# Fitting a helical minibinder to a ribonuclease III domain

The site on this ribonuclease III domain-containing protein from Vampirovibrio poses a problem of mixed chemistry. A binder must cover a hydrophobic helical surface while accommodating the charged side chains and polar loops around it.

Target sequence: MSEAADSAFHNLPHPRALAFLGDAVFELFLRELAVAQGLSQSRDLHDFTTRHAKASAQVALFHQLKPHLTEAELELVRQGRNVGVGTGRRSDQAAHRQATGLEALLGALALQQPSRLSELWALARPWLFNPPGAEG

Starting binder, 78 residues in two helices: SSEEEKEEKEFDKEFEEFSKEFKKAMQKLKDKLLEVAKSGGDIEEALEDIRRFILIMGLAMIKFFERYEERMRRLEEQ

Here is the predicted structure of the unmutated complex.
């Protein structure tokens, strides 16, 4: 039931703290995935993590996850987006703010709902190797 | 207010300093992971070390924000 998922967050820290944690949590996930797929060479590991960690890749990942998110999760993404700091051109700033939104959600899940985080990782895993409109 | 703006700027500076130290320490752990992977060592242990560091630093960042919020609350009470 969506109501049970919507009631899962309680007394969350500031969204900037959540995004800080979520950025690190996401990097760890990418490294775990790369190692599990046999990417142990320095160049391959770097290329994989860099490809998926940049803001545009995180925006694309968010769009794939979005249909699976609860209203509470979407609200947290909005809160994270609102505290995001953009740099450069206006369009680049929007991508960085959106990436901060995803990171805030990931941080909150890492703290309070690790089982739910695992569910999202399972959804993300096959997609990260075959992103739409890019190579696999 | 300008007092709130000044506190926010100081906080942003402290946040950037904290983030720099985190990235530096993370780079050391990432280098260790690569070394372990090359040598056929215990990759799972190296990944768990990174996980523990992330949790410790995340809790530190949360406490950092709690102190900031307390300072802002005190400014509002003046």
């Amino acid at each position: 039931m969506s109501e049970a998922a919507d009631s899962a967050f309680h007394n969350l820290p500031h969204p900037r703290a959540l995004a800080f944690l979520g950025d690190a949590v996401f990097e760890l996930f990418l490294r775990e995935l790369a190692v599990a797929q046999g990417l142990s060479q320095s160049r391959d590991l770097h290329d994989f993590t860099t490809r998926h960690a940049k803001a545009s890749a995180q925006v694309a990942l968010f769009h794939q996850l979005k249909p699976h998110l609860t209203e509470a999760e979407l609200e947290l993404v909005r809160q994270g987006r609102n505290v995001g700091v953009g740099t450069g051109r206006r369009s680049d700033q929007a991508a960085h703010r959106q990436a901060t939104g995803l990171e805030a959600l990931l941080g909150a899940l890492a703290l309070q709902q690790p089982s739910r985080l695992s569910e999202l990782w399972a959804l993300a895993r096959p997609w990260l190797f075959n992103p739409p409109g890019a190579e696999g | 207010s300008s007092e709130e703006e000044k506190e926010e700027k100081e906080f942003d500076k402290e946040f950037e300093e904290f983030s720099k130290e985190f990235k530096k320490a993370m780079q050391k752990l990432k280098d260790k992971l690569l070394e372990v992977a090359k040598s056929g060592g215990d990759i799972e242990e190296a990944l768990e070390d990174i996980r523990r560091f992330i949790l410790i630093m995340g809790l530190a960042m949360i406490k950092f924000f709690e102190r900031y919020e307390e300072r802002m609350r005190r400014l509002e009470e003046q």

All structures and binding effects described here come from computer prediction, not laboratory measurement. Each round modifies the best design so far, called the reference. Replaced residues always belong to the binder, and the residues they contact belong to the target.

## Round 1: position 30

The first replacement is lysine 30 to glycine, in helix 1. The lysine forms a salt bridge with Glu27 but also lies against the positively charged Arg31.

The variant is predicted to bind more strongly than the starting design, and it becomes the reference. Gly30 only grazes Arg31 and Leu45. Binder Met26 now meets target Glu27, binder Asp31 hydrogen-bonds to Ser42, and binder Lys38 to the Ser40 backbone, while binder Ile43 leaves Val35. Removing bulk and charge repulsion probably lets the helix settle closer, outweighing the lost salt bridge.

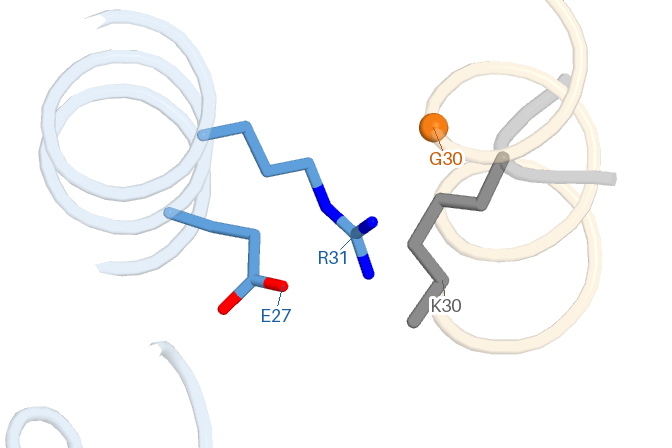
Lysine 30 to glycine near Glu27 and Arg31, with the old side chain gray, the new one orange and target residues blue. Here and below, any dashes link polar atoms that lie close in one sampled model; the description keeps to bonds found in a majority of the models.

## Round 2: position 65

Phenylalanine 65 to tryptophan enlarges a helix 2 ring that rests against His14, Arg16 and Ala17.

According to the prediction, this variant binds worse, so the reference stands. Trp65 keeps His14 and Arg16 but loses Ala17, and binder Met26 leaves Glu27. The larger ring may not seat as deeply.

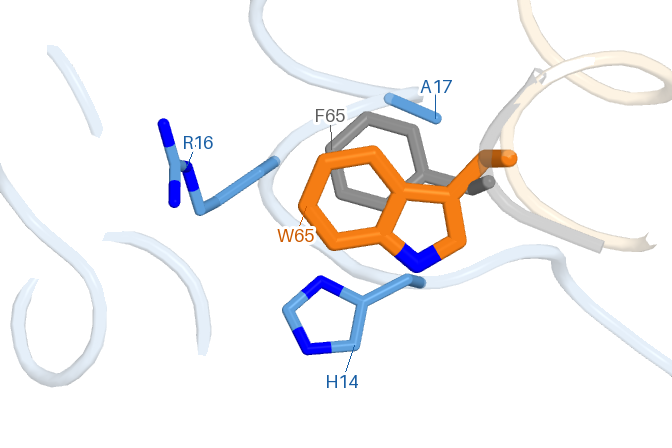
Phenylalanine 65 to tryptophan, beside target His14, Arg16 and Ala17.

## Round 3: positions 12, 34 and 65

This round combines aspartate 12 to leucine, leucine 34 to glycine and phenylalanine 65 to methionine. Asp12 brushes Arg16, Leu34 touches Ser40 and Leu45, and Phe65 covers His14, Arg16 and Ala17.

Following these replacements, the modelled complex is less stable, and none is kept. Leu12 has no lasting contact, Gly34 hardly reaches its neighbours, and Met65 retains only His14. A new salt bridge from binder Lys23 to target Asp23 apparently cannot offset the lost packing, though the replacements cannot be judged separately.

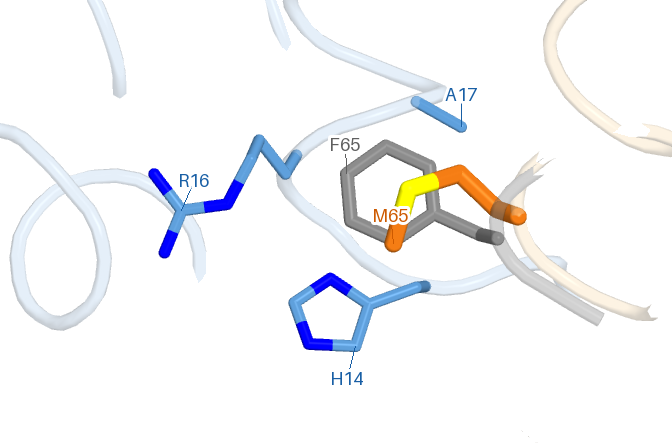
Phenylalanine 65 to methionine, with target His14, Arg16 and Ala17.

## Round 4: positions 27 and 62

Glutamine 27 to glutamate is paired with isoleucine 62 to proline. Gln27 lightly touches Arg31, and Ile62 sits against Pro13.

The variant is expected to bind far more weakly than the reference and is discarded. No reliable bound arrangement emerges. Proline lacks the backbone hydrogen that a helix needs, making it the likelier cause, but it is not tested alone.

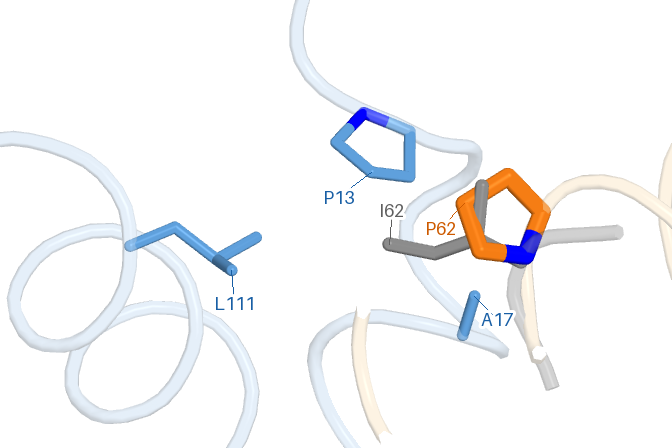
Isoleucine 62 to proline, near target Pro13, Ala17 and Leu111.

## Round 5: position 34

Leucine 34 to aspartate puts a short, charged side chain where the leucine meets Ser40 and Leu45.

The prediction has this variant binding worse, and leucine stays. Asp34 touches only Leu45, and the hydrogen bonds from binder Asp31 to Ser42 and binder Lys38 to Ser40 disappear. A carboxylate beside a hydrophobic residue is probably costly to strip of water, and may unsettle the nearby polar contacts.

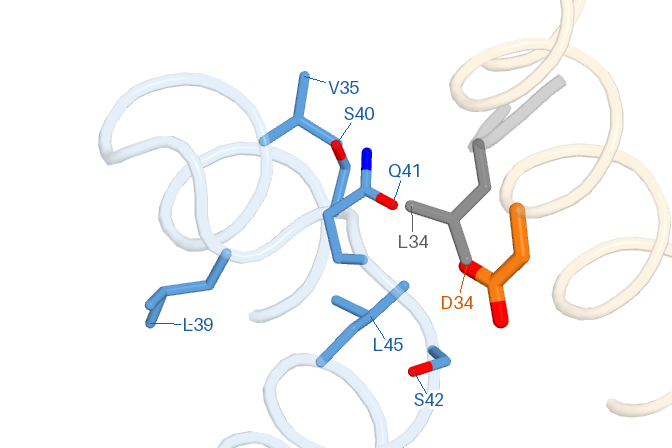
Leucine 34 to aspartate, among target Val35, Ser40, Ser42 and Leu45.

## Round 6: positions 38, 47 and 65

The replacements are lysine 38 to threonine, leucine 47 to asparagine and phenylalanine 65 to glutamine. Lys38 hydrogen-bonds to the Ser40 backbone, Leu47 leans on Glu32, and Phe65 lies over His14, Arg16 and Ala17.

With these changes, the complex is predicted to be far less stable, and the reference is unchanged. The binder's placement becomes too uncertain to assign contacts. Disturbing widely separated supports at once may be the cause, with each one's share unknown.

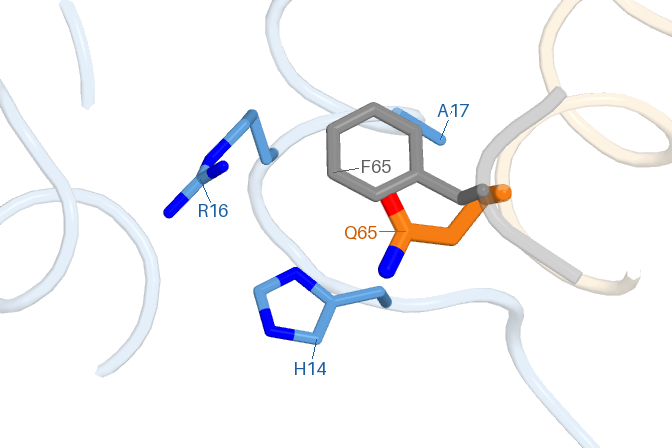
Phenylalanine 65 to glutamine, alongside target His14, Arg16 and Ala17.

## Round 7: positions 12, 22 and 61

Aspartate 12 to asparagine accompanies phenylalanine 22 to tyrosine and methionine 61 to tyrosine. Asp12 skims Arg16, Phe22 contacts Phe20 and Ala24, and Met61 contacts Ala17 and Phe20.

This variant is expected to bind far more weakly and is set aside. Both tyrosines keep their predecessors' partners, while Asn12 makes no steady contact and binder Met26 loses Glu27. These small shifts do not explain so large a drop. Crowding around target Phe20 is one possibility.

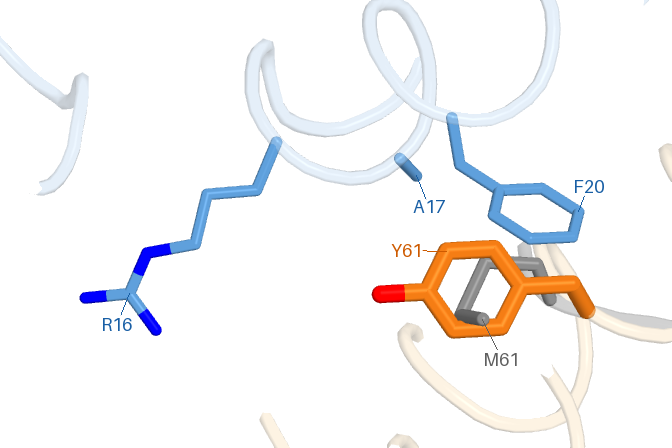
Methionine 61 to tyrosine, next to target Arg16, Ala17 and Phe20.

## Round 8: position 69

Glutamate 69 to tyrosine changes a helix 2 residue that only just reaches His14.

According to the prediction, the variant binds about as well as the reference, which is retained. Tyr69 finds no consistent partner, suggesting that this position is too peripheral for a ring to help.

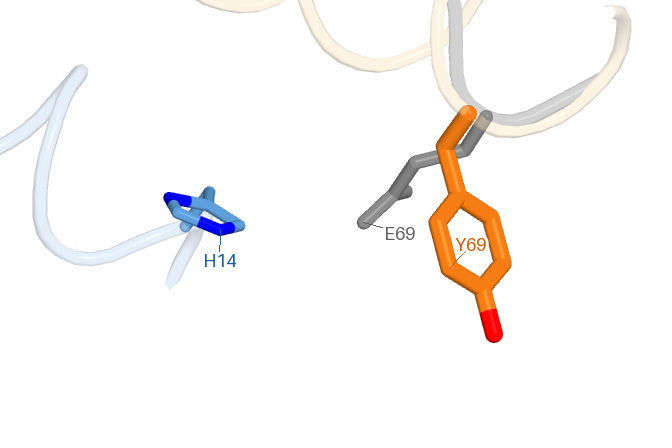
Glutamate 69 to tyrosine, near target His14.

## Round 9: position 34

Leucine 34 to phenylalanine enlarges the side chain facing Ser40 and Leu45.

Following this replacement, the modelled complex is about equally stable, and leucine remains. Phe34 reaches Val35, Gln41 and Leu45, but binder Lys38 loses its hydrogen bond to the Ser40 backbone. The gain and loss may cancel.

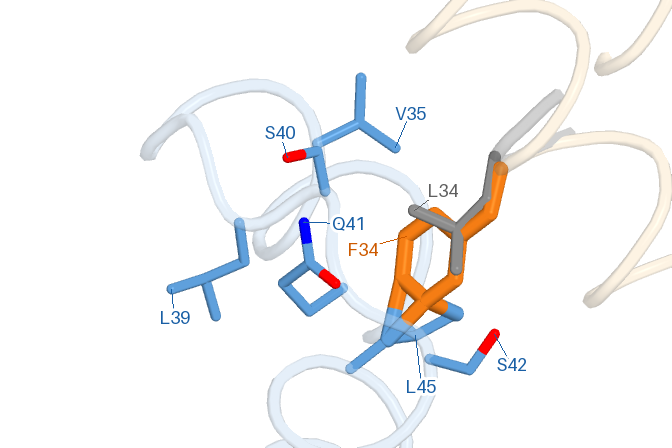
Leucine 34 to phenylalanine, with target Val35, Ser40, Gln41 and Leu45.

## Round 10: position 61

Methionine 61 to threonine shortens the residue lying against Ala17 and Phe20.

The variant is predicted to bind on par with the reference and is not adopted. Thr61 keeps the same partners, and binder Ser19 now touches Phe20, although binder Asp31 loses its bond to Ser42. Methionine's length seems unnecessary here.

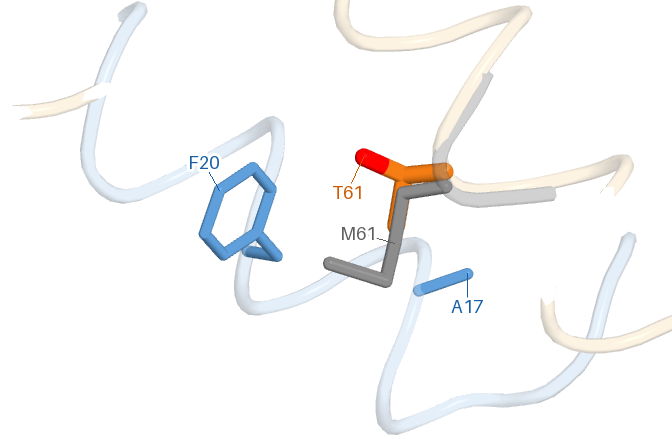
Methionine 61 to threonine, beside target Ala17 and Phe20.

## Round 11: position 51

Arginine 51 to tyrosine replaces a helix 2 residue in glancing contact with Leu28.

The prediction shows essentially no difference in binding, so arginine stays. Tyr51 lies against Val25 and Leu28, a chemically reasonable match, and the contacts do not reveal why it brings no benefit.

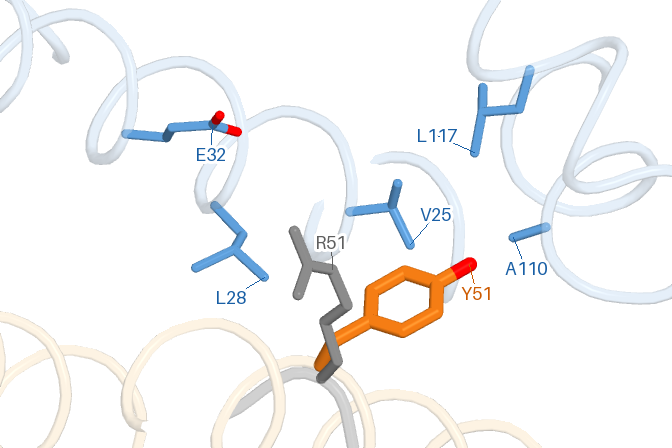
Arginine 51 to tyrosine, near target Val25, Leu28 and Glu32.

## Round 12: positions 22 and 37

Phenylalanine 22 to histidine comes with alanine 37 to lysine. Phe22 rests on Phe20 and Ala24, while Ala37 scarcely reaches Val35.

Following both replacements, the complex is predicted to be more stable, and this design becomes the reference. His22 preserves the ring's contacts. Lys37 lies along Val35 and hydrogen-bonds to its backbone, as a long chain with an amine tip can. That bond is a plausible source of the gain, but neither replacement is isolated.

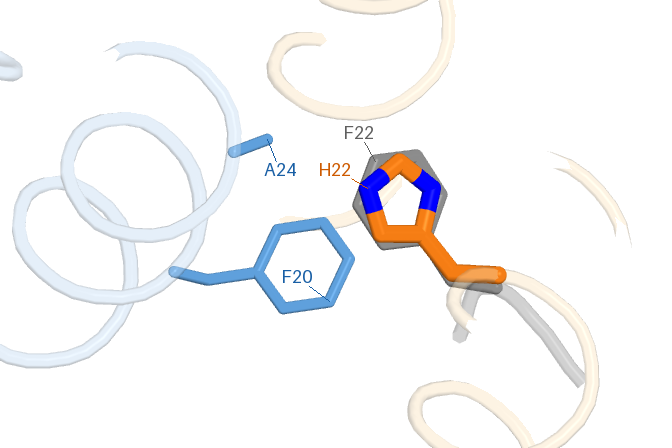
Phenylalanine 22 to histidine, with target Phe20 and Ala24.

## Round 13: position 58

Glycine 58 to asparagine adds a side chain where helix 2 passes Phe20 and Leu21 with minimal contact.

The variant shows far weaker computed binding, and glycine is retained. Asn58 presses against both residues, and binder Arg51 gains a salt bridge to Glu32. Despite those additions, a polar amide in this tight hydrophobic spot probably lacks both room and hydrogen-bond partners.

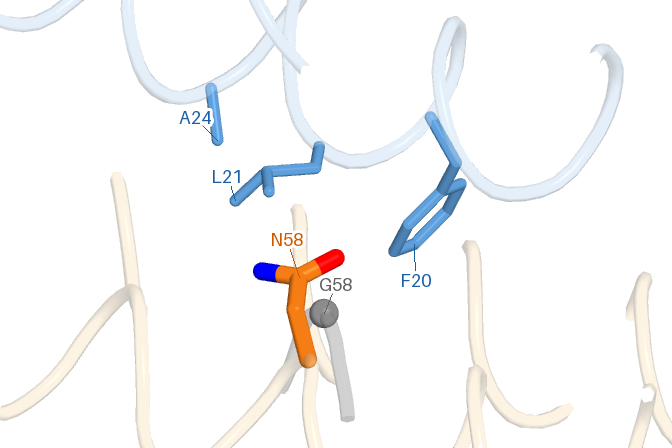
Glycine 58 to asparagine, facing target Phe20, Leu21 and Ala24.

## Round 14: position 34

Leucine 34 to alanine trims a side chain that, in the current reference, touches Ser40, Gln41, Ser42 and Leu45.

According to the prediction, this variant binds better, and it is the new reference. Ala34 touches only Ser42, but binder Lys37 now extends to Gly38 and Ser40, while binder His22 leaves Ala24. A small, uncharged, helix-favoring residue may let the end of helix 1 approach the target loop. Size alone cannot be the rule, since phenylalanine was tolerated earlier and aspartate was not.

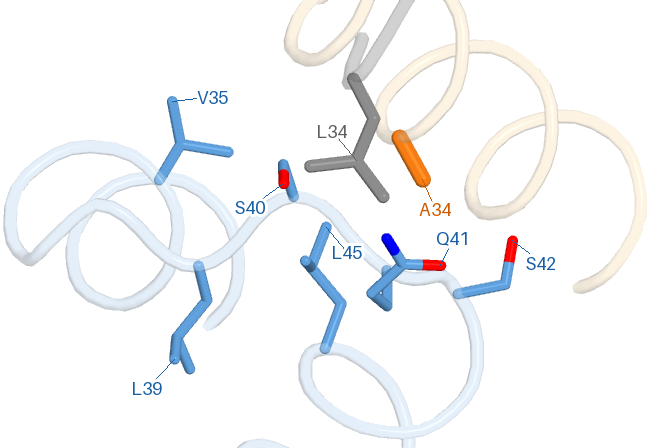
Leucine 34 to alanine, beside target Ser40, Gln41, Ser42 and Leu45.

## Round 15: position 33

Leucine 33 to valine shortens a helix 1 residue that spans Val35 and Leu45.

With valine, the modelled complex is less stable, so leucine stays. Val33 loses Leu45 and only skims Val35, and binder Lys38 no longer rests against Ser40. This hydrophobic patch seems to require leucine's reach.

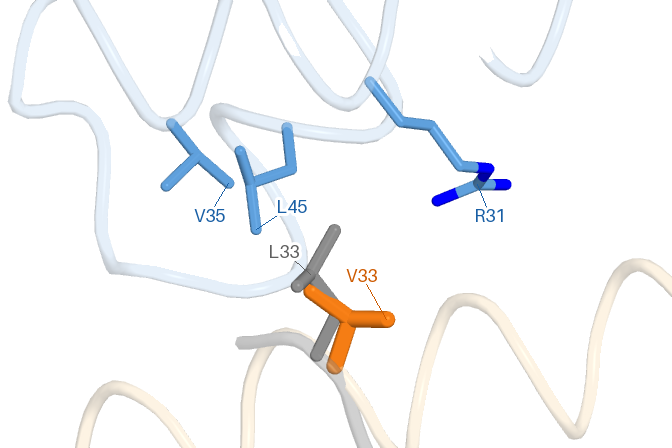
Leucine 33 to valine, near target Arg31, Val35 and Leu45.

## Round 16: position 65

Phenylalanine 65 to leucine removes the aromatic ring from His14, Arg16 and Ala17.

This variant is expected to bind far more weakly and is dropped. Leu65 touches the same residues, so the contacts alone do not explain the loss. Considering tryptophan too, the site may prefer a flat ring of phenylalanine's size against its histidine and arginine.

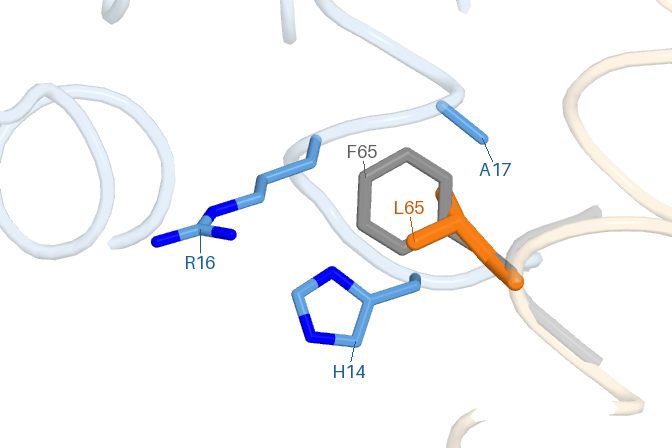
Phenylalanine 65 to leucine, against target His14, Arg16 and Ala17.

## Round 17: positions 15, 38 and 57

This round combines phenylalanine 15 to glutamate, lysine 38 to arginine and methionine 57 to aspartate. Phe15 lies against Phe20, Lys38 against Ser40, and Met57 just brushes Phe20.

According to the prediction, the variant binds better, and all three replacements are kept. Glu15 forms a salt bridge with Arg16, Arg38 hydrogen-bonds to the Ser40 backbone, and Asp57 touches Phe20. Binder Leu33 also gains contact with target Arg31. The new polar bonds probably help, though no replacement can be credited individually.

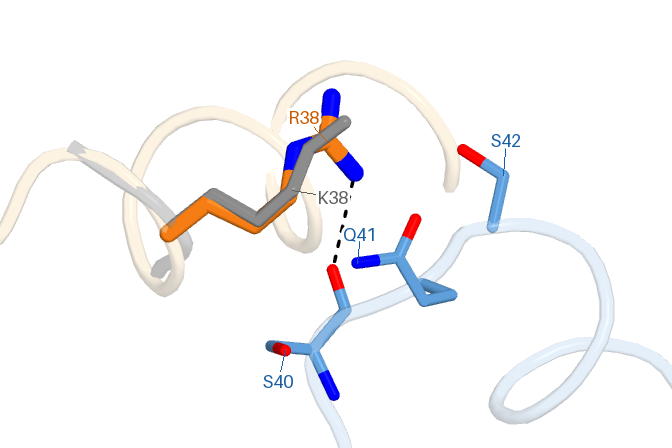
Lysine 38 to arginine, with target Ser40, Gln41 and Ser42.

## The resulting design

The best design is that of round 17, carrying Glu15, His22, Gly30, Ala34, Lys37, Arg38 and Asp57. It is predicted to bind far better than the start, with a confidently modelled interface.

Final sequence: SSEEEKEEKEFDKEEEEFSKEHKKAMQKLGDKLAEVKRSGGDIEEALEDIRRFILIDGLAMIKFFERYEERMRRLEEQ

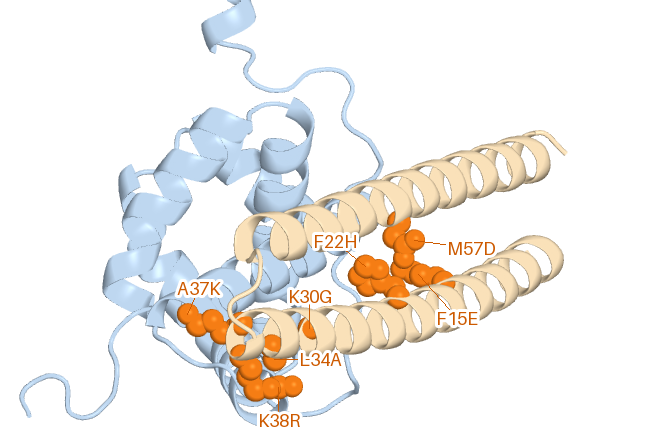
The whole final complex, with the target pale blue, the binder pale orange and side chains that differ from the start as orange spheres.

## What the target wants

The predictions favor a close-fitting, largely hydrophobic centre. Binder Phe18, His22 and Met61 surround target Phe20, and binder Ile50 and Ile54 cover Leu28. The clearest preferences are phenylalanine at binder position 65, against His14, Arg16 and Ala17, and leucine at 33, against Val35 and Leu45. Small residues are favored at other close approaches: glycine at 30 and 58, and alanine at 34.

At the edges, the best model uses matched polar groups, although their individual contributions are untested. Binder Asp12 and Glu15 pair with target Arg16, binder Gln27 and Asp31 hydrogen-bond to His46 and Ser42, and the long basic side chains at 37 and 38 reach the backbone of Val35 and Ser40.

The predictions argue against lysine at 30 beside target Arg31, valine at 33, aspartate at 34, asparagine at 58, and leucine or tryptophan at 65. Proline within helix 2 is also suspect. Rings added at 34, 51 or 69 bring no predicted gain, so fit appears to matter more here than extra bulk.